# Nanobody substitutions at an interface with UDP-N-acetylglucosamine acyltransferase

The target is UDP-N-acetylglucosamine acyltransferase from Stenotrophomonas.

Target sequence: MKKFLFAAIIAASLVGCTTNPPLNFSVPNVGVSSKKIDGELKSLTVTLARPDEAKGKIPAQAQHEVPQMWQNALTEALNKMAVFRDDAPVKLSLSVKILAIDIPSFGASMTTKTIARYELIDRATGSIVYTQDVSASGEVPFNYAFAGVIRARESISRSAQNNIAQFLQALETVDISKPMFPNKQEAP

Starting nanobody, numbered sequentially along the chain: QVQLVESGGSLVQPGGSLRLSCAASGRTSNVNTMGWFRQAPGKEREFVAAIALSDGATNYADSAKGRFTLSRDNTKNTVYLQMNSLKPDDTAVYYCAANDSTYFGGVLVDKFYWGQGTQVTVSS

In silico complex, binder last:
């Protein structure tokens, strides 16, 4: 009697500790930018930092899933934002290096912290025309779900979404006509 | 393996109070959350309350807020559900639940444990 109730409990526990939501890095509420960057984006690549480049922990499991999801979310957001010019003479590459994914330890609330380096590179010269390290976090309170895995996965998603959103906001003020790092030909 | 043993279920009158307890034993070092679910006759099991063992943070179902208080014994993996202002709608088998969470290679993995249940009956 009581042991057969355990079998029913497993089915019923799906109500409080149900299927894990997939990771979702898509940034909500991205609108078309009123500003254009005077360059055409030709490529976008997201990679994980090597250990000597990292600014925090990067879980080994991240290598298979996180860079592609980050790249897909960022591509989707940039397409909606339409901030780069089509067919501009300056051709740009966007390189994103994930420097940290500090996933939560045991805890009631769970917070994931991310650090990512976003670089716009002039494809003709190889010059970095924009670079920024973005730090963001995603916090999930204890009352979000009974299951720790559900809270942890949601915290990863929130942190990545916030990281990308901060970069998108920074793009609204980028002016690639003012190089951040002059090349050798511009020696003082 | 984690074993959960509930106690304290009883017959009480409407407006009465009851205190349930749940003791966890076995390999409890990774148990981070304990809580209570209940199942009334003909109904699905529903969440009642949970407490985080790390810092005592609590989460209550709307039906329990203001009437039920979940607490824990700091020296043992035992939690208590104080139920006040009991109503006939609170009649159910109350189950203790525990979540044993572990990181394997940076991935959090949950394992859930359930007690056998304790009957609470609220009737005139």
């Amino acid at each position: 009697m009581k042991k057969f109730l355990f079998a029913a409990i497993i089915a019923a526990s799906l109500v409080g500790c149900t299927t894990n939501p997939p990771l979702n890095f898509s940034v909500p509420n991205v609108g078309v930018s009123s500003k254009k960057i005077d360059g055409e984006l030709k490529s976008l690549t997201v990679t994980l930092a090597r250990p000597d480049e990292a600014k925090g922990k990067i879980p080994a499991q991240a290598q298979h899933e996180v860079p592609q999801m980050w790249q897909n979310a960022l591509t989707e957001a940039l397409n909606k934002m339409a901030v780069f010019r089509d067919d501009a003479p300056v051709k740009l590459s966007l390189s994103v290096k994930i420097l940290a994914i500090d996933i939560p330890s045991f805890g009631a609330s769970m917070t994931t912290k991310t650090i990512a380096r976003y670089e716009l590179i002039d494809r003709a010269t190889g010059s970095i025309v924009y670079t920024q390290d973005v730090s963001a976090s995603g916090e999930v309170p204890f009352n979000y779900a009974f299951a720790g895995v559900i809270r942890a996965r949601e915290s990863i998603s929130r942190s990545a979404q916030n990281n990308i959103a901060q970069f998108l906001q920074a793009l609204e003020t980028v002016d690639i006509s003012k190089p951040m790092f002059p090349n050798k030909q511009e020696a003082p | 393996q984690v074993q959960l043993v509930e106690s304290g279920g009883s017959l009480v009158q409407p407006g009465g109070s009851l205190r349930l307890s749940c003791a966890a034993s076995g390999r409890t070092s990774n148990v981070n959350t304990m809580g209570w679910f209940r199942q009334a006759p003909g109904k699905e099991r529903e969440f009642v309350a949970a407490i985080a063992l790390s810092d005592g943070a609590t989460n209550y179902a709307d039906s329990a807020k203001g009437r039920f208080t979940l607490s824990r014994d700091n020296t043992k993996n035992t939690v208590y559900l104080q139920m006040n202002s009991l109503k006939p709608d609170d009649t159910a088998v109350y189950y203790c639940a525990a979540n044993d969470s572990t990181y394997f290679g940076g991935v959090l993995v949950d394992k859930f444990y359930w007690g056998q249940g304790t009957q609470v009956t609220v009737s005139s």

All structures and effects on binding described here are computed predictions, not measurements.

## CDR1 and CDR3 along target residues 142–149

Trial 1 applies N30->I + T33->I + S101->I + V107->Y to the starting binder, which is the reference until another design scores above it. Binder N30 has no stable contact, while T33 rests on target F142 and F146, S101 on target F106, and V107 on target Q61. Predicted affinity is essentially unchanged. In a shifted pose, I33 keeps both phenylalanines, I101 moves to target M110 and G148, and Y107 adds a hydrogen bond to target H64. None of the substitutions is kept.

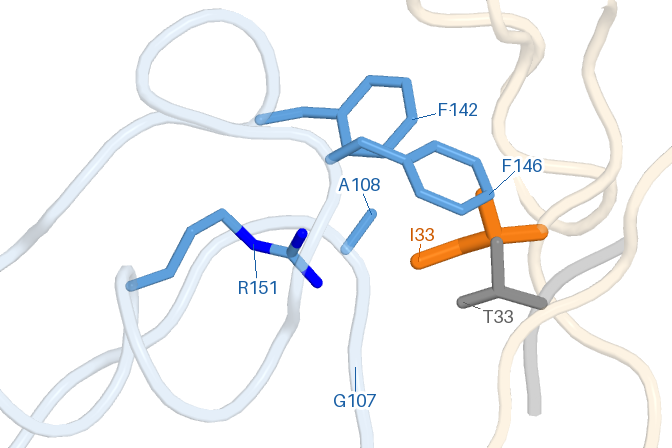
T33->I near target F142 and F146, with the old side chain gray, the new one orange and target residues blue. Only one of the repeated predictions is pictured each time, with dashes for its possible hydrogen bonds; a bond that most other predictions lack is treated as absent in the text.

Trial 2 is D55->S + L108->G + D110->T. Binder D55 grazes target A108. Binder L108 and D110 lie against target G148 and V149, whose backbone D110 also hydrogen-bonds. The variant scores level with the reference and is set aside. The binder repositions, with G108 and T110 bonding to target N20 and F104 reaching target P59, Q61 and A62, which may offset the lost bonds.

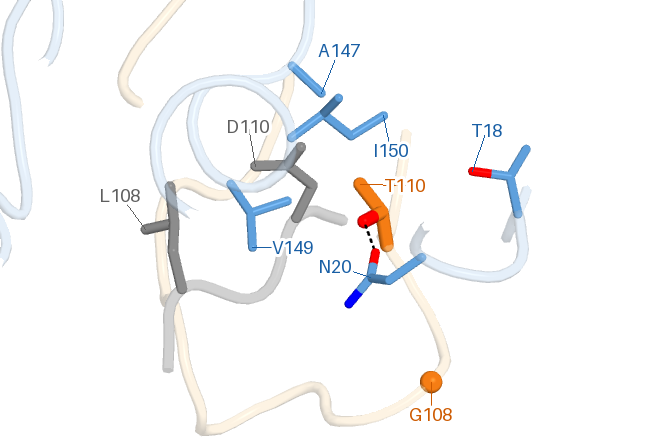
D110->T and L108->G near target T18, N20 and V149, with the old binder superposed on the new pose.

Trial 3, D110->E, lengthens the acid that bonds to target G148 and V149. Predicted affinity decreases. No reliable pose emerges, but the extra methylene may misplace the carboxylate in this version of CDR3.

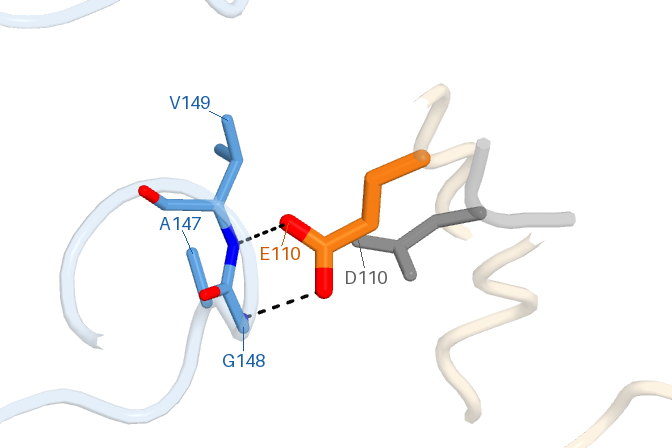
D110->E beside target A147, G148 and V149.

## Around target F142 and F146

In trial 4, I51->P replaces a CDR2 residue in marginal contact with target F142. The calculation strongly disfavors it and cannot place the binder with confidence. Proline removes a backbone NH and restricts the chain, so it may distort the strand carrying the neighboring contact residues A50 and A52.

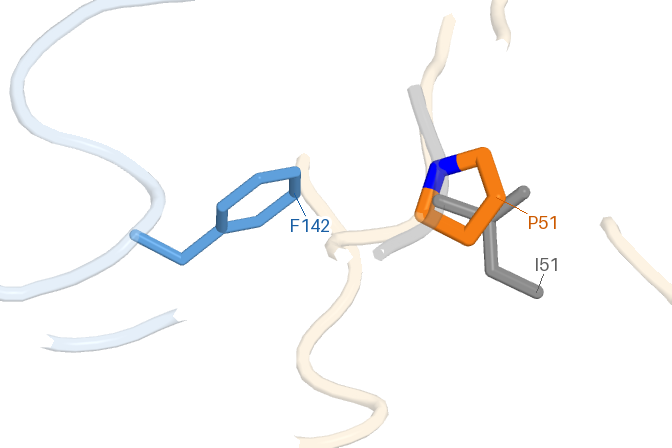
I51->P near target F142, with the variant superposed on the reference pose.

Trial 5, T33->L, alters the CDR1 residue lying against target F142 and F146. It is predicted to weaken binding, and the pose is uncertain. Since isoleucine is tolerated within trial 1, the site may prefer a β-branched side chain.

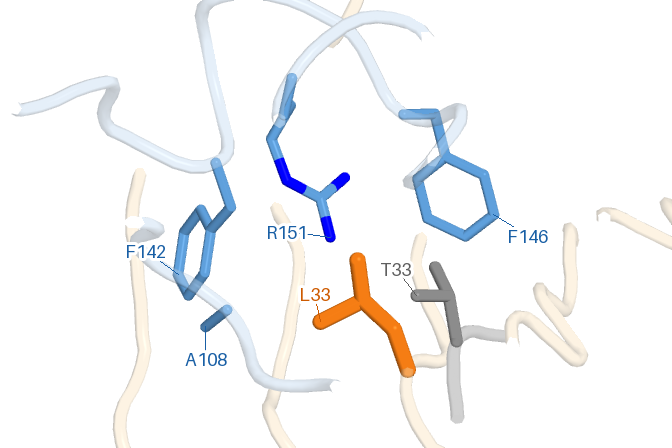
T33->L beside target F142 and F146.

Trial 6 combines A52->S + A57->V + N99->I + F112->I. Both alanines touch target F142, and A52 also meets target A108. Binder N99 contacts target F146 and bonds to its backbone, while F112 covers target F146 and A147. Predicted affinity increases, and this design becomes the reference. V57 now reaches target A108, both isoleucines sit against target F146, and binder L108 gains target F106. Better nonpolar packing around these residues plausibly outweighs the lost hydrogen bond, although no single substitution can be credited.

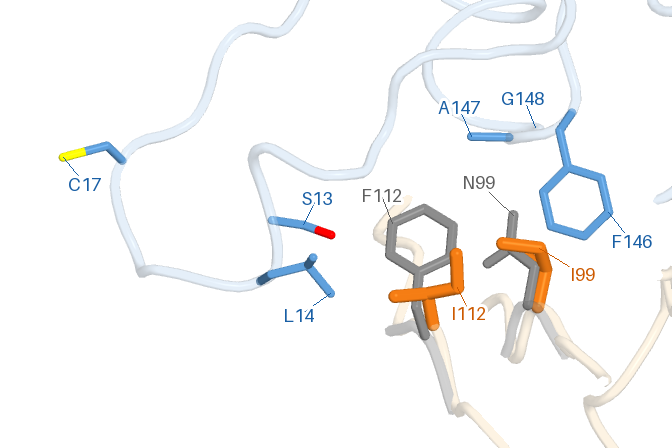
F112->I and N99->I around target F146, A147 and G148.

## The target 103–110 loop and its neighbors

Trial 7 makes S54->V + V57->I + Y103->F. Binder S54 skims target G107 and A108, V57 touches target A108 and F142, and Y103 bonds to the backbone of target P104. Predicted binding hardly changes, so the reference stands. F103 exchanges that bond for contact with target F106, and binder D55 gains a bond to target A108, while binder positions 52 and 57 lose target F142. These gains and losses may cancel.

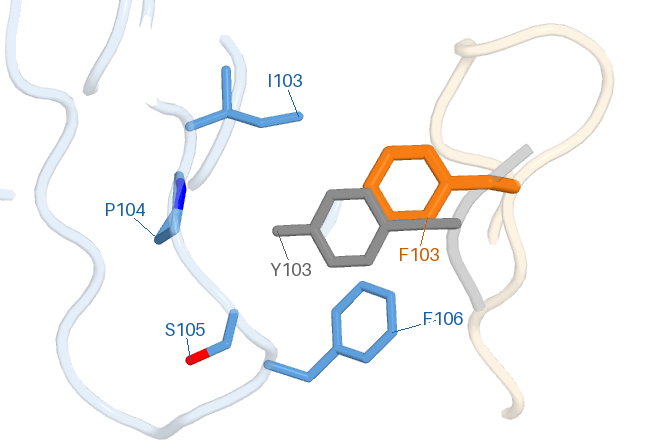
Y103->F beside target P104, S105 and F106.

Trial 8 is N32->Y + S101->V + G105->F. Binder S101 contacts target F106, which N32 only brushes, and G105 lies at the edge of target A60 and Q61. The variant scores far below the reference and has no dependable pose. Enlarging three small residues together may crowd the interface or reshape the loops.

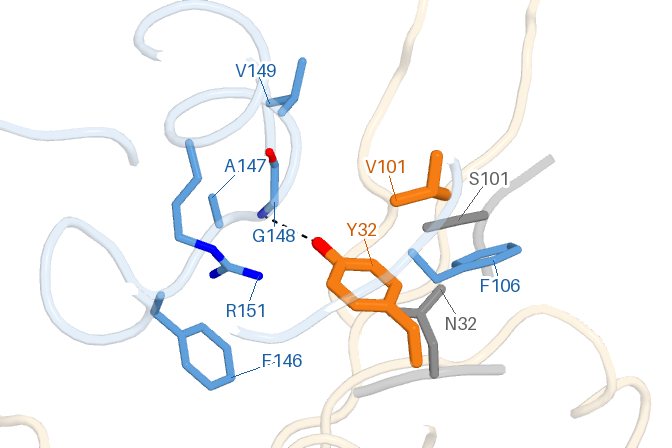
N32->Y and S101->V near target F106, F146 and G148.

Trial 9 introduces N30->S + T33->K + I99->L + L108->Y. Binder N30 has no lasting partner, T33 and I99 share target F146, and L108 touches target F106, M110 and G148. Predicted affinity decreases sharply, and the binding mode is unresolved. A charged lysine against target F142 and F146 is a plausible cause, but it is not tested alone.

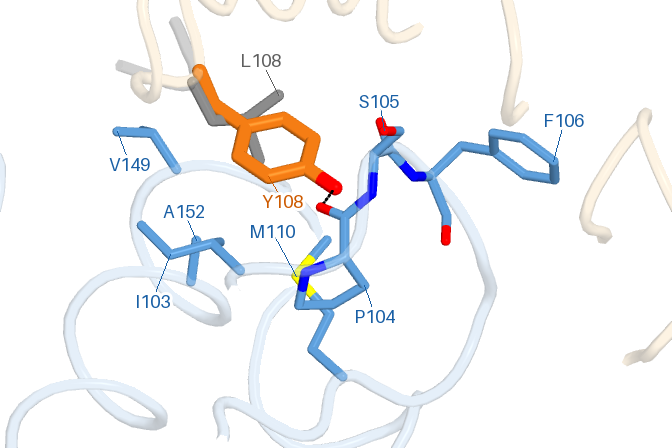
L108->Y near target I103, F106, M110 and V149.

Trial 10 tests M34->W + V57->L + G105->V. Binder M34 is barely within reach of target F146, V57 meets target A108 and F142, and G105 grazes target A60 and Q61. The set is predicted to impair binding. W34 stays peripheral, V105 engages target Q61, and L57 loses target F142. Trial 7 tolerates that same loss, so the contacts offer no clear explanation.

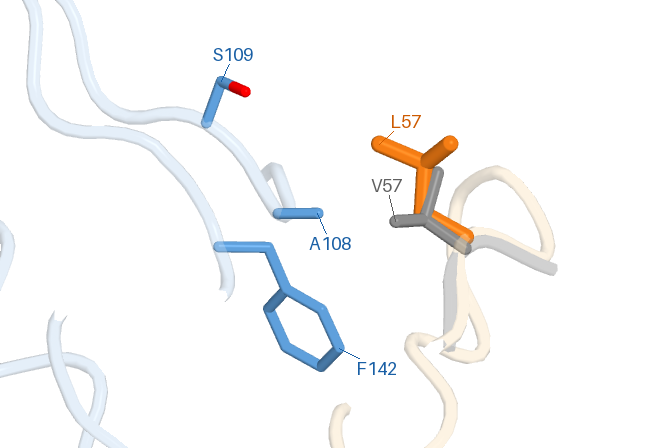
V57->L near target A108, S109 and F142.

In trial 11, S52->N enlarges a residue touching target A108 and F142. The variant scores below the reference. N52 retains only A108, and binder V57 also parts from F142. The larger amide may fit poorly in a space that accepts alanine or serine.

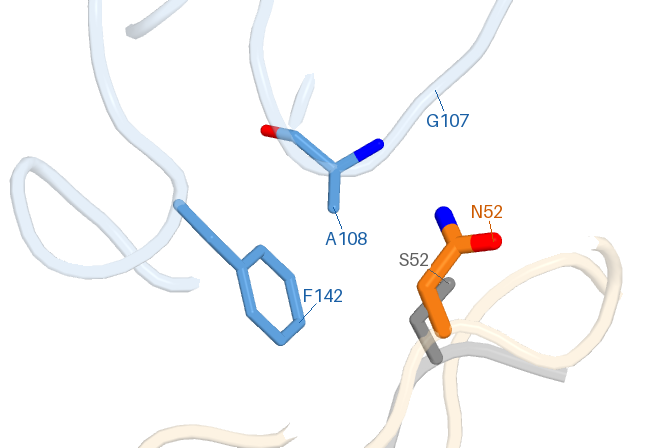
S52->N beside target G107, A108 and F142.

Trial 12 comprises N59->S + S101->L + Y103->F. Binder N59 lies on target F142 and N143, S101 on target F106, and Y103 on target S105, with a bond to target P104. The calculation disfavors the combination. S59 keeps its partners, but F103 lacks the hydrogen bond, L101 moves to target G148, and binder L108 leaves F106. A looser hold on this target loop may be responsible.

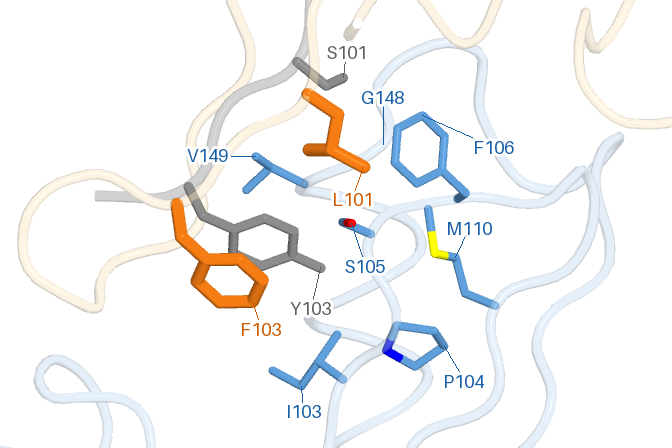
Y103->F and S101->L near target P104, S105, F106 and G148.

## CDR3 between target Q61, F106 and V149

Trial 13, D110->L, replaces the carboxylate bonded to the backbone of target G148 and V149. It is predicted to weaken binding greatly, and no trustworthy pose results. A leucine side chain cannot accept hydrogen bonds, so it probably leaves those backbone groups without a partner.

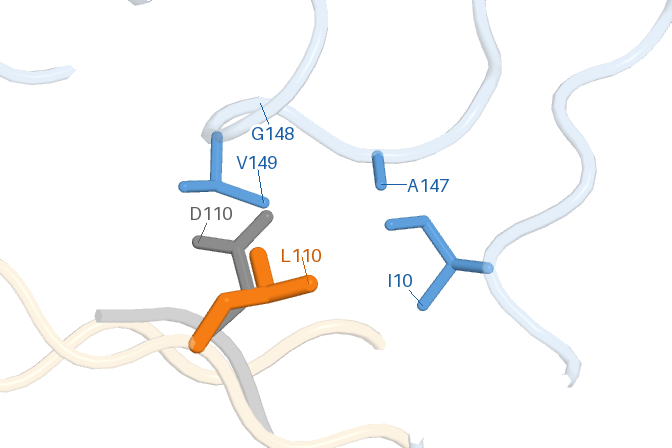
D110->L near target A147, G148 and V149, with the variant superposed on the reference pose.

Trial 14 is G105->D + V107->S + L108->V. Binder G105 skims target A60 and Q61, V107 rests on Q61, and L108 contacts target F106, M110 and G148. Predicted affinity decreases. D105 bonds to target A60 and S107 keeps Q61, but V108 moves to target V149 and A152, and binder Y103 loses its bond to target P104. As in trial 12, withdrawal from the F106 loop may be the cost.

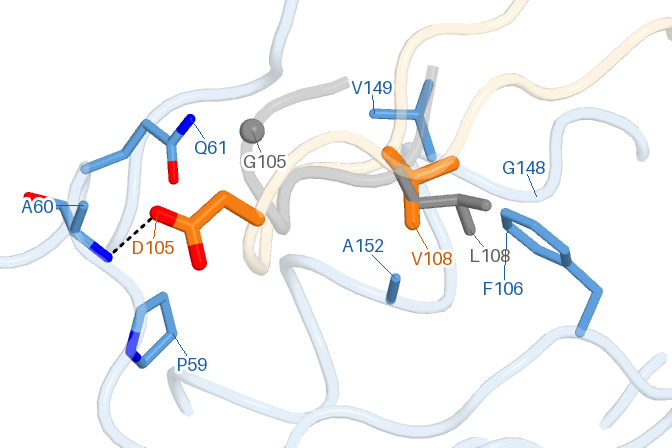
L108->V and G105->D near target A60, F106, V149 and A152.

Trial 15, F104->L, changes a residue that only brushes target Q61. The variant scores about the same as the reference and is not retained. L104 makes no persistent contact, suggesting that this position contributes little in this pose.

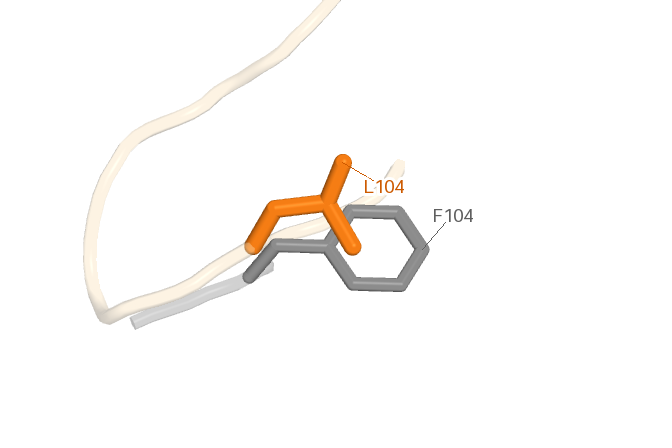
F104->L, with no target residue close enough to be drawn.

Trial 16 combines I99->A + L108->Y + D110->E. Binder I99 touches target F146, L108 meets target F106, M110 and G148, and D110 bonds to target G148 and V149. The combination is predicted to improve binding and becomes the reference.

The pose shifts, leaving A99 in only slight contact with F146. Y108 spreads across target I103, F106, V149 and A152 and takes over the bond to target P104 from binder Y103. E110 preserves the backbone bonds made by aspartate. D110->E is disfavored alone in trial 3, and L108->Y belongs to a disfavored set in trial 9, so context appears to matter. The smaller A99 may let the binder settle where both longer side chains fit.

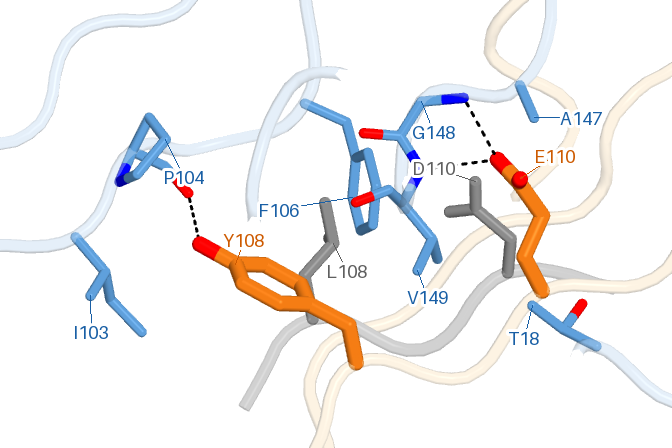
L108->Y and D110->E near target I103, P104, F106, G148 and V149.

Trial 17 makes D55->G + N59->D + V107->G + Y108->R. Binder D55 grazes target A108, N59 contacts target F142 and N143, V107 meets target Q61, and Y108 bridges the target's F106 loop and V149. The variant scores far below the reference and cannot be placed reliably. Replacing the aromatic bridge with a charge is a likely contributor, and the new glycines may also loosen the loops.

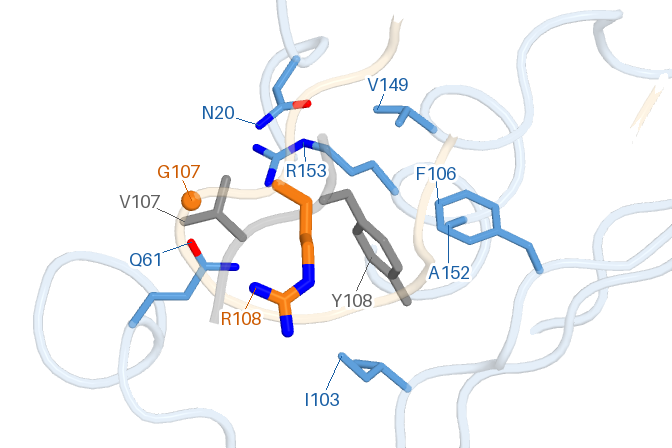
Y108->R and V107->G near target Q61, I103, F106 and V149, with the variant superposed on the reference pose.

In trial 18, Y103->I replaces a binder tyrosine that now rests on target I103. Predicted affinity increases, and the substitution is kept. The new isoleucine lies against target F106. With binder Y108 supplying the bond to target P104, a compact nonpolar side chain probably suits position 103 better than tyrosine.

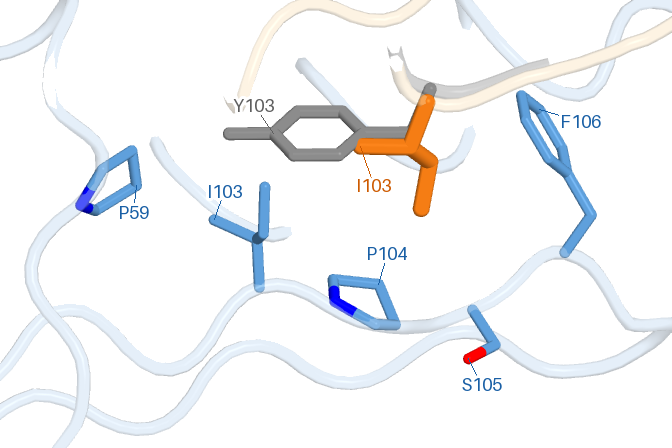
Binder Y103->I near target I103, P104 and F106.

## The interface as a whole

The best design comes from trial 18 and carries A52->S + A57->V + N99->A + Y103->I + L108->Y + D110->E + F112->I. It scores far above the starting nanobody, and its interface is predicted with confidence.

Final sequence: QVQLVESGGSLVQPGGSLRLSCAASGRTSNVNTMGWFRQAPGKEREFVAAISLSDGVTNYADSAKGRFTLSRDNTKNTVYLQMNSLKPDDTAVYYCAAADSTIFGGVYVEKIYWGQGTQVTVSS

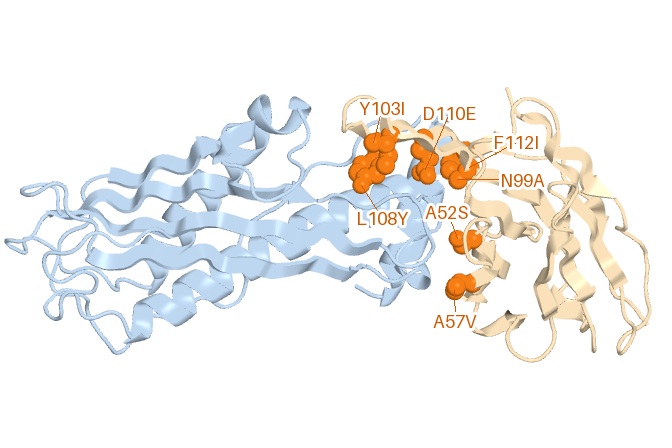
The final complex, with the target pale blue, the binder pale orange and side chains that differ from the start as orange spheres.

The predictions favor a binder that covers three target phenylalanines. Binder T33, A50, S52 and N59 meet F142; binder T33, F37, A50, A97 and I112 surround F146; and binder N32, S101, I103 and Y108 contact F106. Small or β-branched side chains suit positions 33, 52 and 57, and isoleucine suits 103 and 112.

They also favor hydrogen bonds to the target backbone: from an acid at binder 110 to G148 and V149, from tyrosine at binder 108 to P104, and from binder S52 and D55 to A108. The gain from E110 and Y108 is seen only when they arrive together with A99.

The calculation disfavors proline at binder 51, leucine at 33 or 110, and asparagine at 52. Less certainly, because the evidence comes from combined substitutions, it argues against positive charge at 33 or 108, bulk at 32 or 105, and changes that draw CDR3 away from the target's F106 loop.